Mutations in a minibinder against a ubiquitin-conjugating enzyme from Ajellomyces capsulatus

A phenylalanine on a helix near the N-terminus marks this site on the target, a ubiquitin-conjugating enzyme from Ajellomyces capsulatus, or possibly one domain of it. The starting design, an 85-residue minibinder, meets this helix and the neighbouring loops with two helices of its own. Every structure and every effect on binding described here is a computational prediction, not a measurement.

Target sequence: MAAVVPRSFRLLEELENGEKGRGAEACSYGLANGDDVTMTNWNGTILGPPHSVHENRIYSVNIKCGENYPDLPPTIHFVSKVNLPCVDPRNGKVDLTKLPRLAIWKREFTMETILLEIRRQAKCYKEMPRDIRAY

Starting design: MSEYENLSEEDLYELMEKGFKIYKKMKDEVSRKLALSVLLEFISSKRSQKTFESVVAKVKKKYNDPEWQEAYEKLEKLFEELKKS

Predicted starting complex, target first:
């Protein structure tokens, strides 16, 4: 049977990838504290998509990769208020079931997968008739 | 620890190779230290000296650059210190 990559090796891969940045710098992520040997607490950023109501904005998130990551998804909270369908307006928590491509979690999904999917939702949100009521 | 016990020698080699490749790509010393601690924990879960020597020997044979030698020496030193405690 093919070996399953352990949590610590998976998180090392994500650390190396997240600090490099990708493409148009759509997102980045890294450890909240470099001394965190468990690699549990992460910070991420999402660049607002061009031609959206989020253009030129940078959104910060806190990411927690629990002990059962990546068998279970991480928890993600926006640092500041944002009006997105997947984000709980009360506390900033991301509801992955509101991101259709990630609604059924799979081990091969990564922190980057989640951040890019959130960004994709932000790009399309201007086409929805929901107003910004909380702000 | 227990997550490593079902791994074949080839799987152990692949994980070791992956860990060293990540270590080499890292430039930040804090990140490199973290990578070494992950590798040390991995090796400690396999206390068979024969398995460890076989896996490391395969990596050394394939990757013999000076940067890789430095990483091997650091890891081997930490592993020997662990065995003394």
């Amino acid at each position: 049977m093919a070996a399953v990559v352990p949590r610590s090796f998976r998180l090392l891969e994500e650390l190396e990838n997240g600090e490099k940045g990708r493409g148009a710098e759509a997102c980045s992520y890294g450890l909240a504290n470099g001394d965190d040997v468990t690699m549990t607490n992460w910070n991420g950023t999402i660049l607002g998509p061009p031609h959206s109501v989020h253009e030129n904005r940078i959104y910060s998130v806190n990411i927690k990769c629990g002990e059962n990551y990546p068998d279970l998804p991480p928890t993600i909270h926006f640092v500041s208020k944002v009006n997105l369908p997947c984000v709980d307006p009360r506390n900033g928590k991301v509801d992955l079931t509101k991101l259709p491509r990630l609604a059924i979690w799979k081990r091969e999904f990564t922190m980057e997968t989640i951040l890019l999917e959130i960004r994709r939702q932000a790009k399309c949100y201007k086409e929805m008739p929901r107003d910004i009521r909380a702000y | 620890m227990s997550e490593y016990e079902n791994l074949s020698e080839e799987d152990l080699y692949e994980l070791m190779e992956k860990g060293f490749k990540i270590y080499k790509k890292m430039k930040d010393e804090v990140s490199r230290k973290l990578a070494l601690s992950v590798l040390l924990e991995f090796i400690s879960s396999k206390r068979s000296q024969k398995t460890f020597e076989s896996v490391v020997a395969k990596v050394k044979k394939k990757y013999n650059d000076p940067e890789w030698q430095e990483a091997y020496e650091k890891l081997e030193k930490l592993f020997e210190e662990l065995k003394k405690s």

Mutations always refer to the binder. Each variant is made from the running best, initially the starting design, and is compared with it.

1. K18R, M26Q and L34V alter binder Lys18, which forms a salt bridge with target Glu13; binder Met26, a loop residue against target Leu15; and binder Leu34, which lies in the second helix against target Val37 and Met39. The variant is predicted to weaken binding and is set aside. Arg18 keeps the salt bridge, Gln26 only grazes target Glu16 and Glu19, and Val34 contacts target Leu15, Leu31 and Met39. Losing a nonpolar contact at position 26 may contribute, though the three effects cannot be separated.

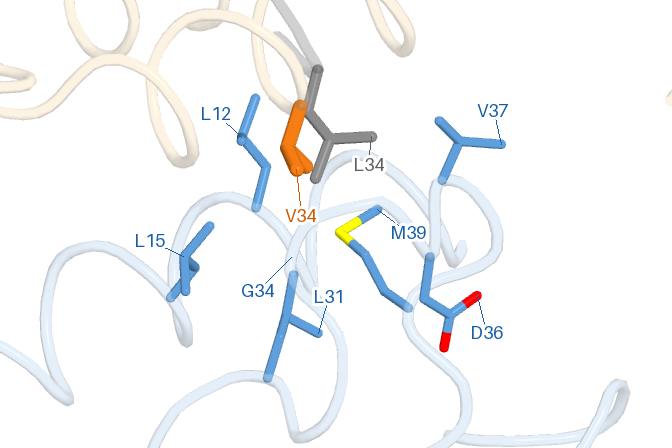
L34V among target Leu15, Leu31, Val37 and Met39, with the old side chain in gray, the new one in orange and target residues in blue. The close-ups each come from a single predicted structure, whose polar contacts are dashed; only those that persist from model to model count as bonds in the text.

2. D11E lengthens binder Asp11, a first-helix residue resting on target Ala3. Predicted binding is essentially unchanged, and Asp11 stays. Glu11 touches the same alanine, so the extra methylene apparently finds no new partner.

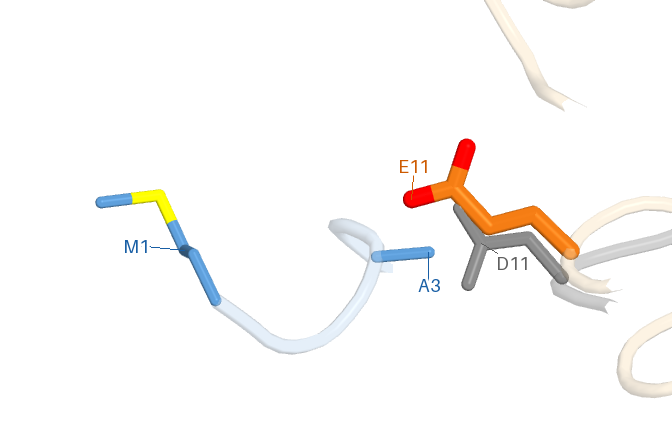
D11E beside target Met1 and Ala3.

3. L7V, L15Y and L34Y replace three binder leucines: Leu7, in the N-terminal loop, skims target Ala3; Leu15, in the first helix, covers target Pro6 and Phe9; and Leu34 meets target Val37 and Met39. Together they are predicted to weaken binding and are dropped. Val7 has no stable contact. Tyr15 adds contact with target Val5 and a hydrogen bond to the backbone of target Val4, while Tyr34 spreads further and hydrogen-bonds to the backbone of target Gly34 and Asp36. These richer contacts do not explain the result.

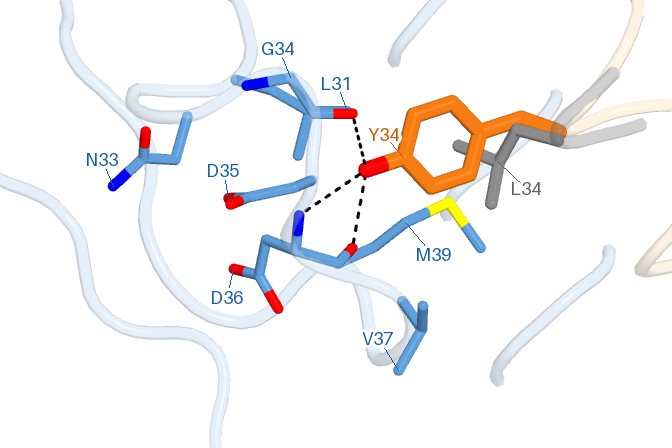
L34Y with target Leu31, Gly34, Asp36, Val37 and Met39.

4. L7F, L15V and M26Q change the binder residues that brush target Ala3, cover target Pro6 and Phe9, and touch target Leu15, respectively. The combination is predicted to weaken binding greatly and is discarded. No reliable bound arrangement emerges, so new contacts cannot be described. Shortening one nonpolar side chain while making another polar could undermine the interface at separate points.

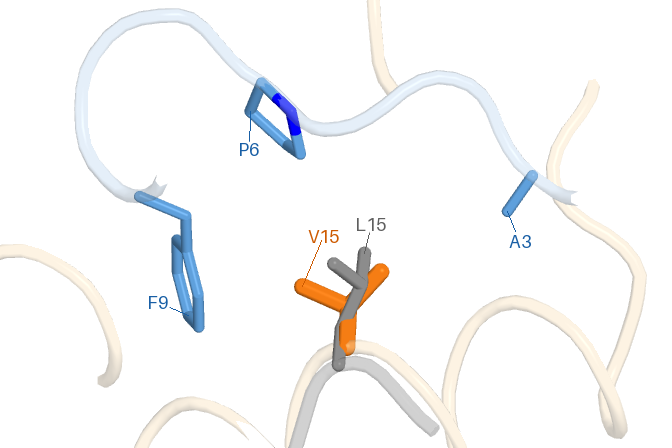
L15V near target Ala3, Pro6 and Phe9.

5. E3R reverses the charge of binder Glu3, a loop residue against target Pro6. It comes with L15M, over target Pro6 and Phe9, and A35G, where the binder's second helix meets target Leu12. Predicted binding falls sharply, and the running best stands. The binder's placement is too uncertain to interpret. Glycine removes a methyl group and tends to destabilize helices, but it is only one of three possible causes.

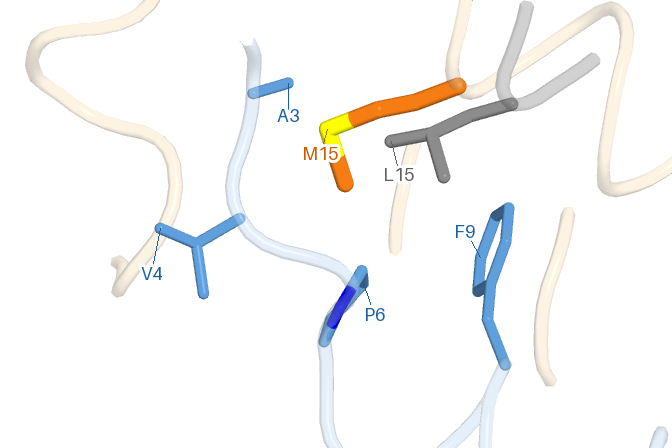
L15M near target Ala3, Val4, Pro6 and Phe9.

6. L7W, I22Y and S31M enlarge binder Leu7, which skims target Ala3; binder Ile22, which sits in the first helix against target Leu12, Glu13 and Glu16; and binder Ser31, in the second helix and just within reach of target Leu15 and Glu19. This set is predicted to weaken binding severely and is not kept. It yields no trustworthy complex. Crowding is plausible, particularly at position 22, where isoleucine already fits against the target helix.

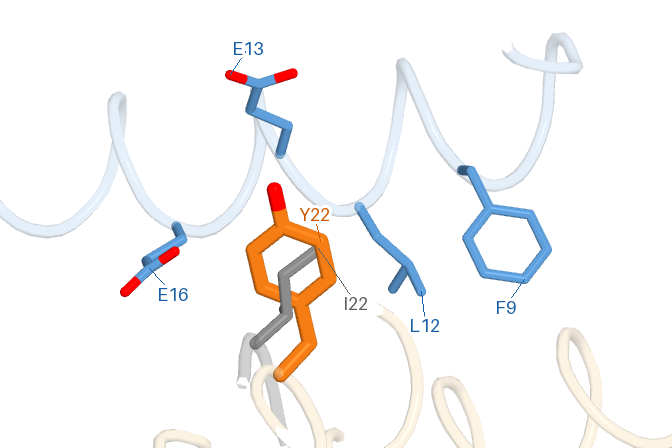
I22Y facing target Phe9, Leu12, Glu13 and Glu16.

7. K25N, V38L and L39G affect binder Lys25, which lies on target Glu16, and neighbouring residues in the binder's second helix: Val38, against target Ser8, Phe9 and Leu12, and Leu39, against target Phe9. A large weakening of binding is predicted, so the variant is abandoned. Its position on the target is unresolved. The likely cause, though not an isolated one, is disrupted packing around target Phe9, where one side chain grows and the next disappears.

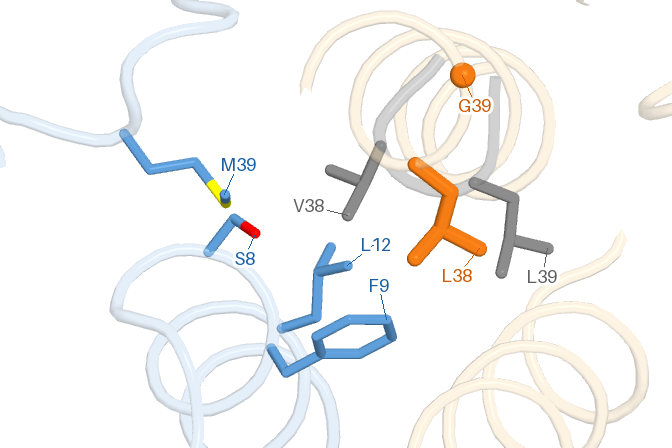
V38L and L39G with target Ser8, Phe9, Leu12 and Met39.

8. D11N, K18Y and K25L remove charges from the binder's first helix, where the old residues touch target Ala3, pair with target Glu13 and rest on target Glu16, respectively. They are predicted to weaken binding and are not retained. Asn11 makes no lasting contact, Tyr18 lies against target Phe9 and hydrogen-bonds to target Glu13, and Leu25 stays on target Glu16. Binder Tyr4 also loses contact with target Phe9. No single change can be held responsible.

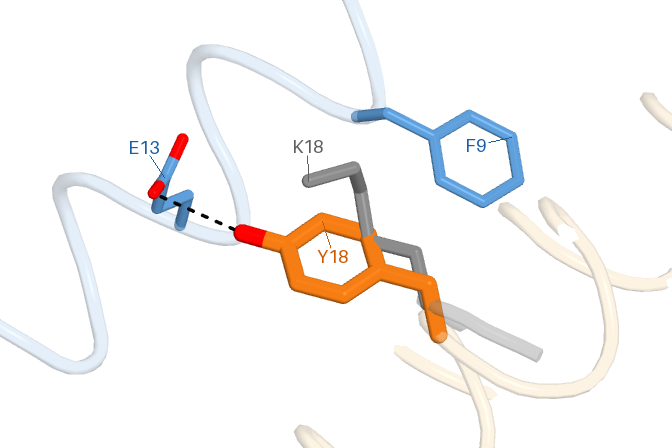
K18Y beside target Phe9 and Glu13.

9. L34I swaps binder Leu34, against target Val37 and Met39, for its isomer. This mutation is predicted to strengthen binding, and the variant becomes the running best. Ile34 keeps both contacts and adds target Leu15 and Leu31, although binder Asp11 slips from target Ala3. Isoleucine's shape probably suits this nonpolar patch. The valine and tyrosine variants also reach target Leu31, so that contact alone does not guarantee a gain.

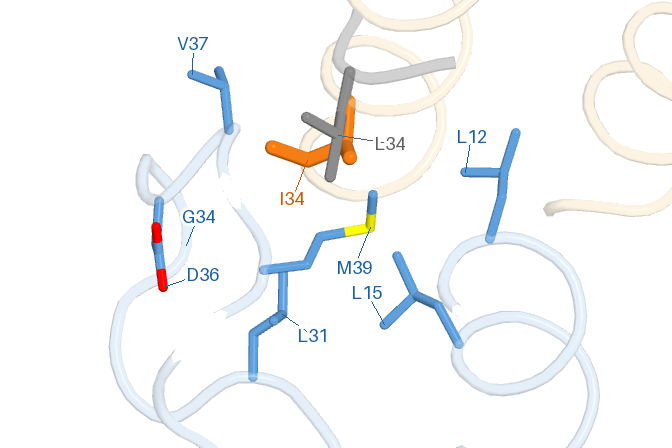
L34I among target Leu15, Leu31, Val37 and Met39.

10. L15A trims binder Leu15, which in the running best touches target Met1, Pro6 and Phe9. The truncation is predicted to weaken binding, and leucine is retained. Ala15 still meets target Pro6 and Phe9 but no longer reaches target Met1. Binder Leu7 and Asp11 gain contacts with the target's N-terminal loop, yet these apparently cannot replace the nonpolar surface that leucine buries.

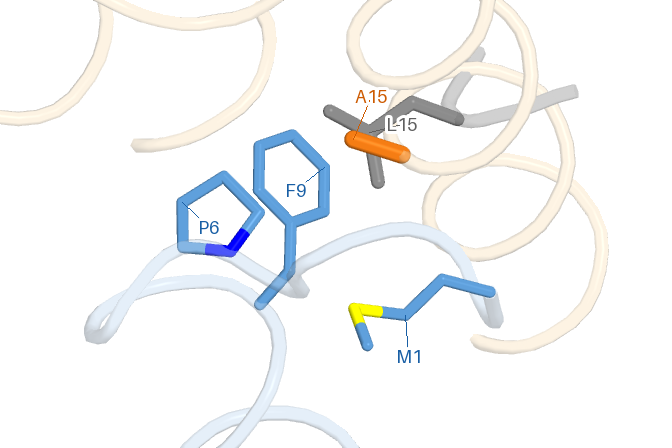
L15A with target Met1, Pro6 and Phe9.

11. D11R, L15S and S37D alter binder Asp11, now only lightly touching target Met1, Ala2 and Ala3; binder Leu15, on target Met1, Pro6 and Phe9; and binder Ser37, a second-helix residue that grazes target Val37. Binding is predicted to be far weaker, and the running best is unchanged. No dependable binding mode is found. A small polar residue at position 15 is a reasonable suspect given the alanine result, although either charge change could contribute.

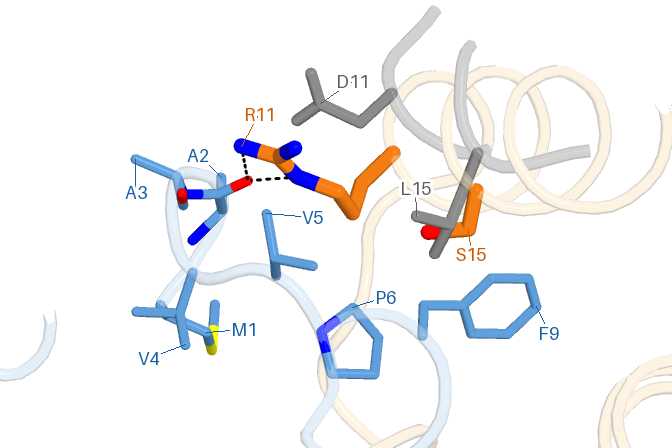
D11R and L15S beside target Met1, Ala3, Pro6 and Phe9.

12. V30I adds a carbon to binder Val30, which lies in the second helix against target Gly34. It has no appreciable predicted effect on binding, so valine stays. Ile30 touches the same glycine, while binder Ile34 loses contact with target Leu31 and Val37. Extra bulk seems to offer little here.

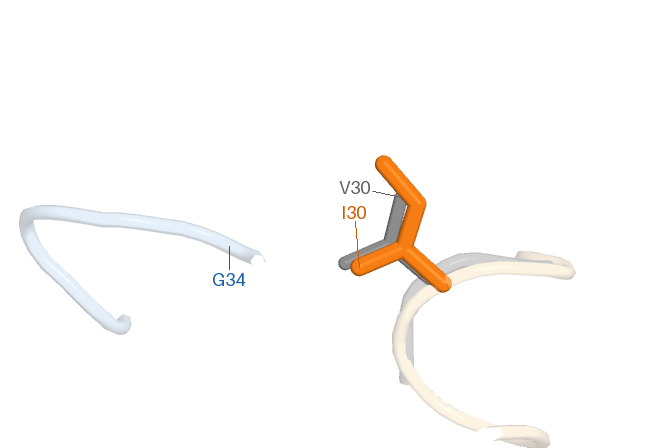
V30I against target Gly34.

13. L7Y, K25N and D28K change binder Leu7, which skims target Ala3; binder Lys25, on target Glu16; and binder Asp28, a loop residue whose negative charge lies near that of target Glu19. The three are predicted to strengthen binding and are carried forward. Tyr7 lies on target Met1, Ala3 and Pro6 and hydrogen-bonds to the backbone of target Val4. Asn25 hydrogen-bonds to target Glu16, and Lys28 rests against target Glu19. Better coverage of the target's N-terminus and relief of charge repulsion may both help. The presence of K25N here also suggests that it is not the main problem in variant 7.

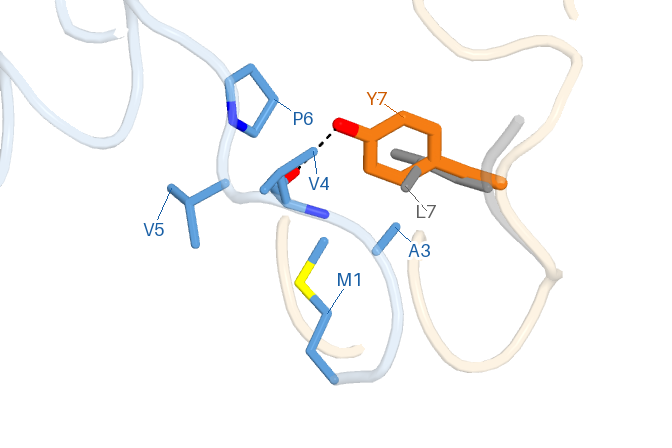
L7Y with target Met1, Ala3, Val4 and Pro6.

14. Y7V removes the binder tyrosine lying along the target's N-terminus. With it come E14Q, at a first-helix glutamate that hydrogen-bonds to the backbone of target Met1, and S31G, at a serine now hydrogen-bonded to target Glu19. The variant is predicted to weaken binding and is set aside. Neither Val7 nor Gln14 holds a stable contact, Gly31 only brushes target Leu15, and binder Asp11 and Leu15 lose target Met1. A looser hold on the N-terminus probably contributes, as may the lost serine hydrogen bond.

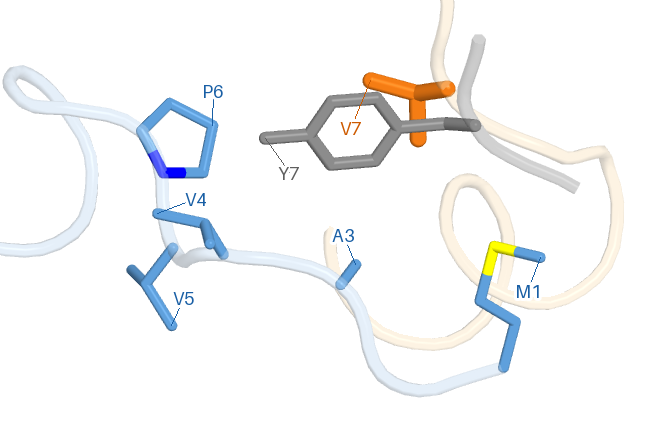
Y7V near target Met1, Ala3, Val4 and Pro6.

15. K18M replaces binder Lys18, which now lies against target Phe9 as well as forming its salt bridge with target Glu13. Binding is predicted to stay about the same, and lysine remains. Met18 touches both residues without a salt bridge, while binder Tyr7 loses target Met1. The charge therefore seems dispensable when a similarly long side chain preserves the packing.

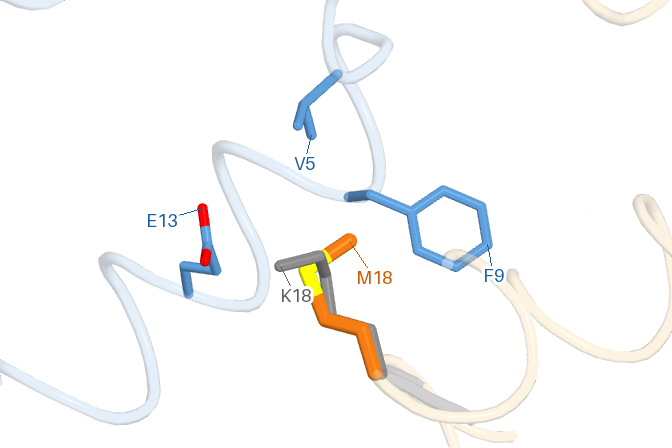
K18M beside target Val5, Phe9 and Glu13.

16. E3A, M26L and S37G change binder Glu3, now only grazing target Pro6; binder Met26, against target Leu12, Leu15 and Glu16; and binder Ser37, in slight contact with target Val37. Stronger binding is predicted, and all three enter the running best. Ala3 and Gly37 make no persistent contacts, whereas Leu26 meets target Leu15, Glu16 and Glu19. Nearby, the backbone of binder Lys27 gains a hydrogen bond to target Glu19, and binder Ser31 settles against target Leu15. The loop may be better seated, though leucine's role is not isolated.

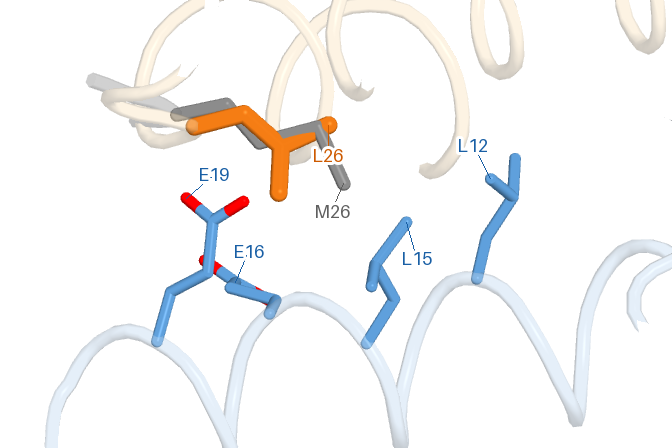
M26L with target Leu12, Leu15, Glu16 and Glu19.

17. A3E, V30S and S48N alter binder Val30, on target Gly34, and the binder loop residues Ala3 and Ser48, neither of which has a stable target contact. The mutations are predicted to weaken binding and are dropped. Glu3 contacts target Pro6, Ser30 still touches target Gly34, and Asn48 has no steady partner. Contacts do not explain the decline, although both the restored charge and the more polar residue at position 30 are candidates.

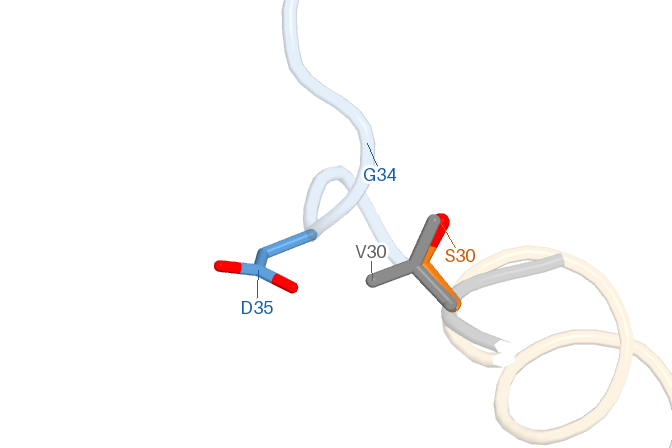
V30S beside target Gly34 and Asp35.

The best design overall is variant 16, which carries E3A, L7Y, K25N, M26L, D28K, L34I and S37G. Its interface is modelled with confidence, and it is predicted to bind far more strongly than the starting design.

Final design: MSAYENYSEEDLYELMEKGFKIYKNLKKEVSRKIALGVLLEFISSKRSQKTFESVVAKVKKKYNDPEWQEAYEKLEKLFEELKKS

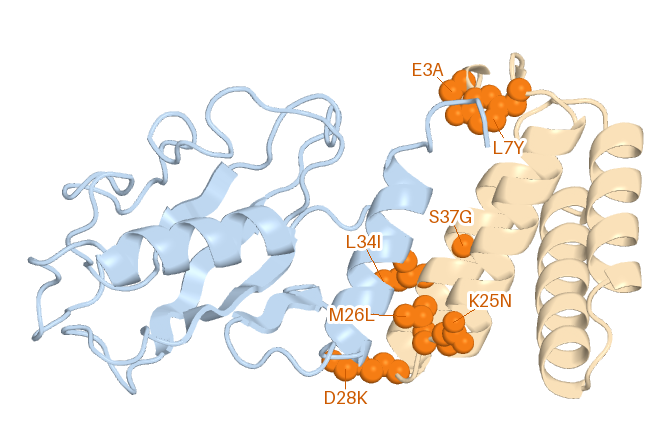
The whole final complex, with the target in pale blue, the binder in pale orange and side chains that differ from the start as orange spheres.

The predictions favor a nonpolar core around target Pro6, Phe9 and Leu12, supplied by binder Leu15, Ile22, Ala35, Val38, Leu39 and Phe42. They also favor isoleucine over leucine at binder position 34, next to target Met39. Among these residues, only positions 15 and 34 are tested singly.

Support at the edges comes from combined mutations. The favored design places a tyrosine at binder position 7, along the target's N-terminus, with binder Glu14 hydrogen-bonded to the backbone of target Met1. It meets target Glu16 and Glu19 with polar or positive binder residues (Asn25, Lys28 and Ser31) and keeps a nonpolar residue at position 26 against target Leu15. There is some latitude elsewhere in the binder: aspartate or glutamate at 11, lysine or methionine at 18, and valine or isoleucine at 30.

The predictions argue most directly against truncating binder Leu15. More tentatively, they disfavor glycine at binder position 35 or 39, added bulk at 22 or 38, glutamine at 26, and a negative charge close to target Glu19.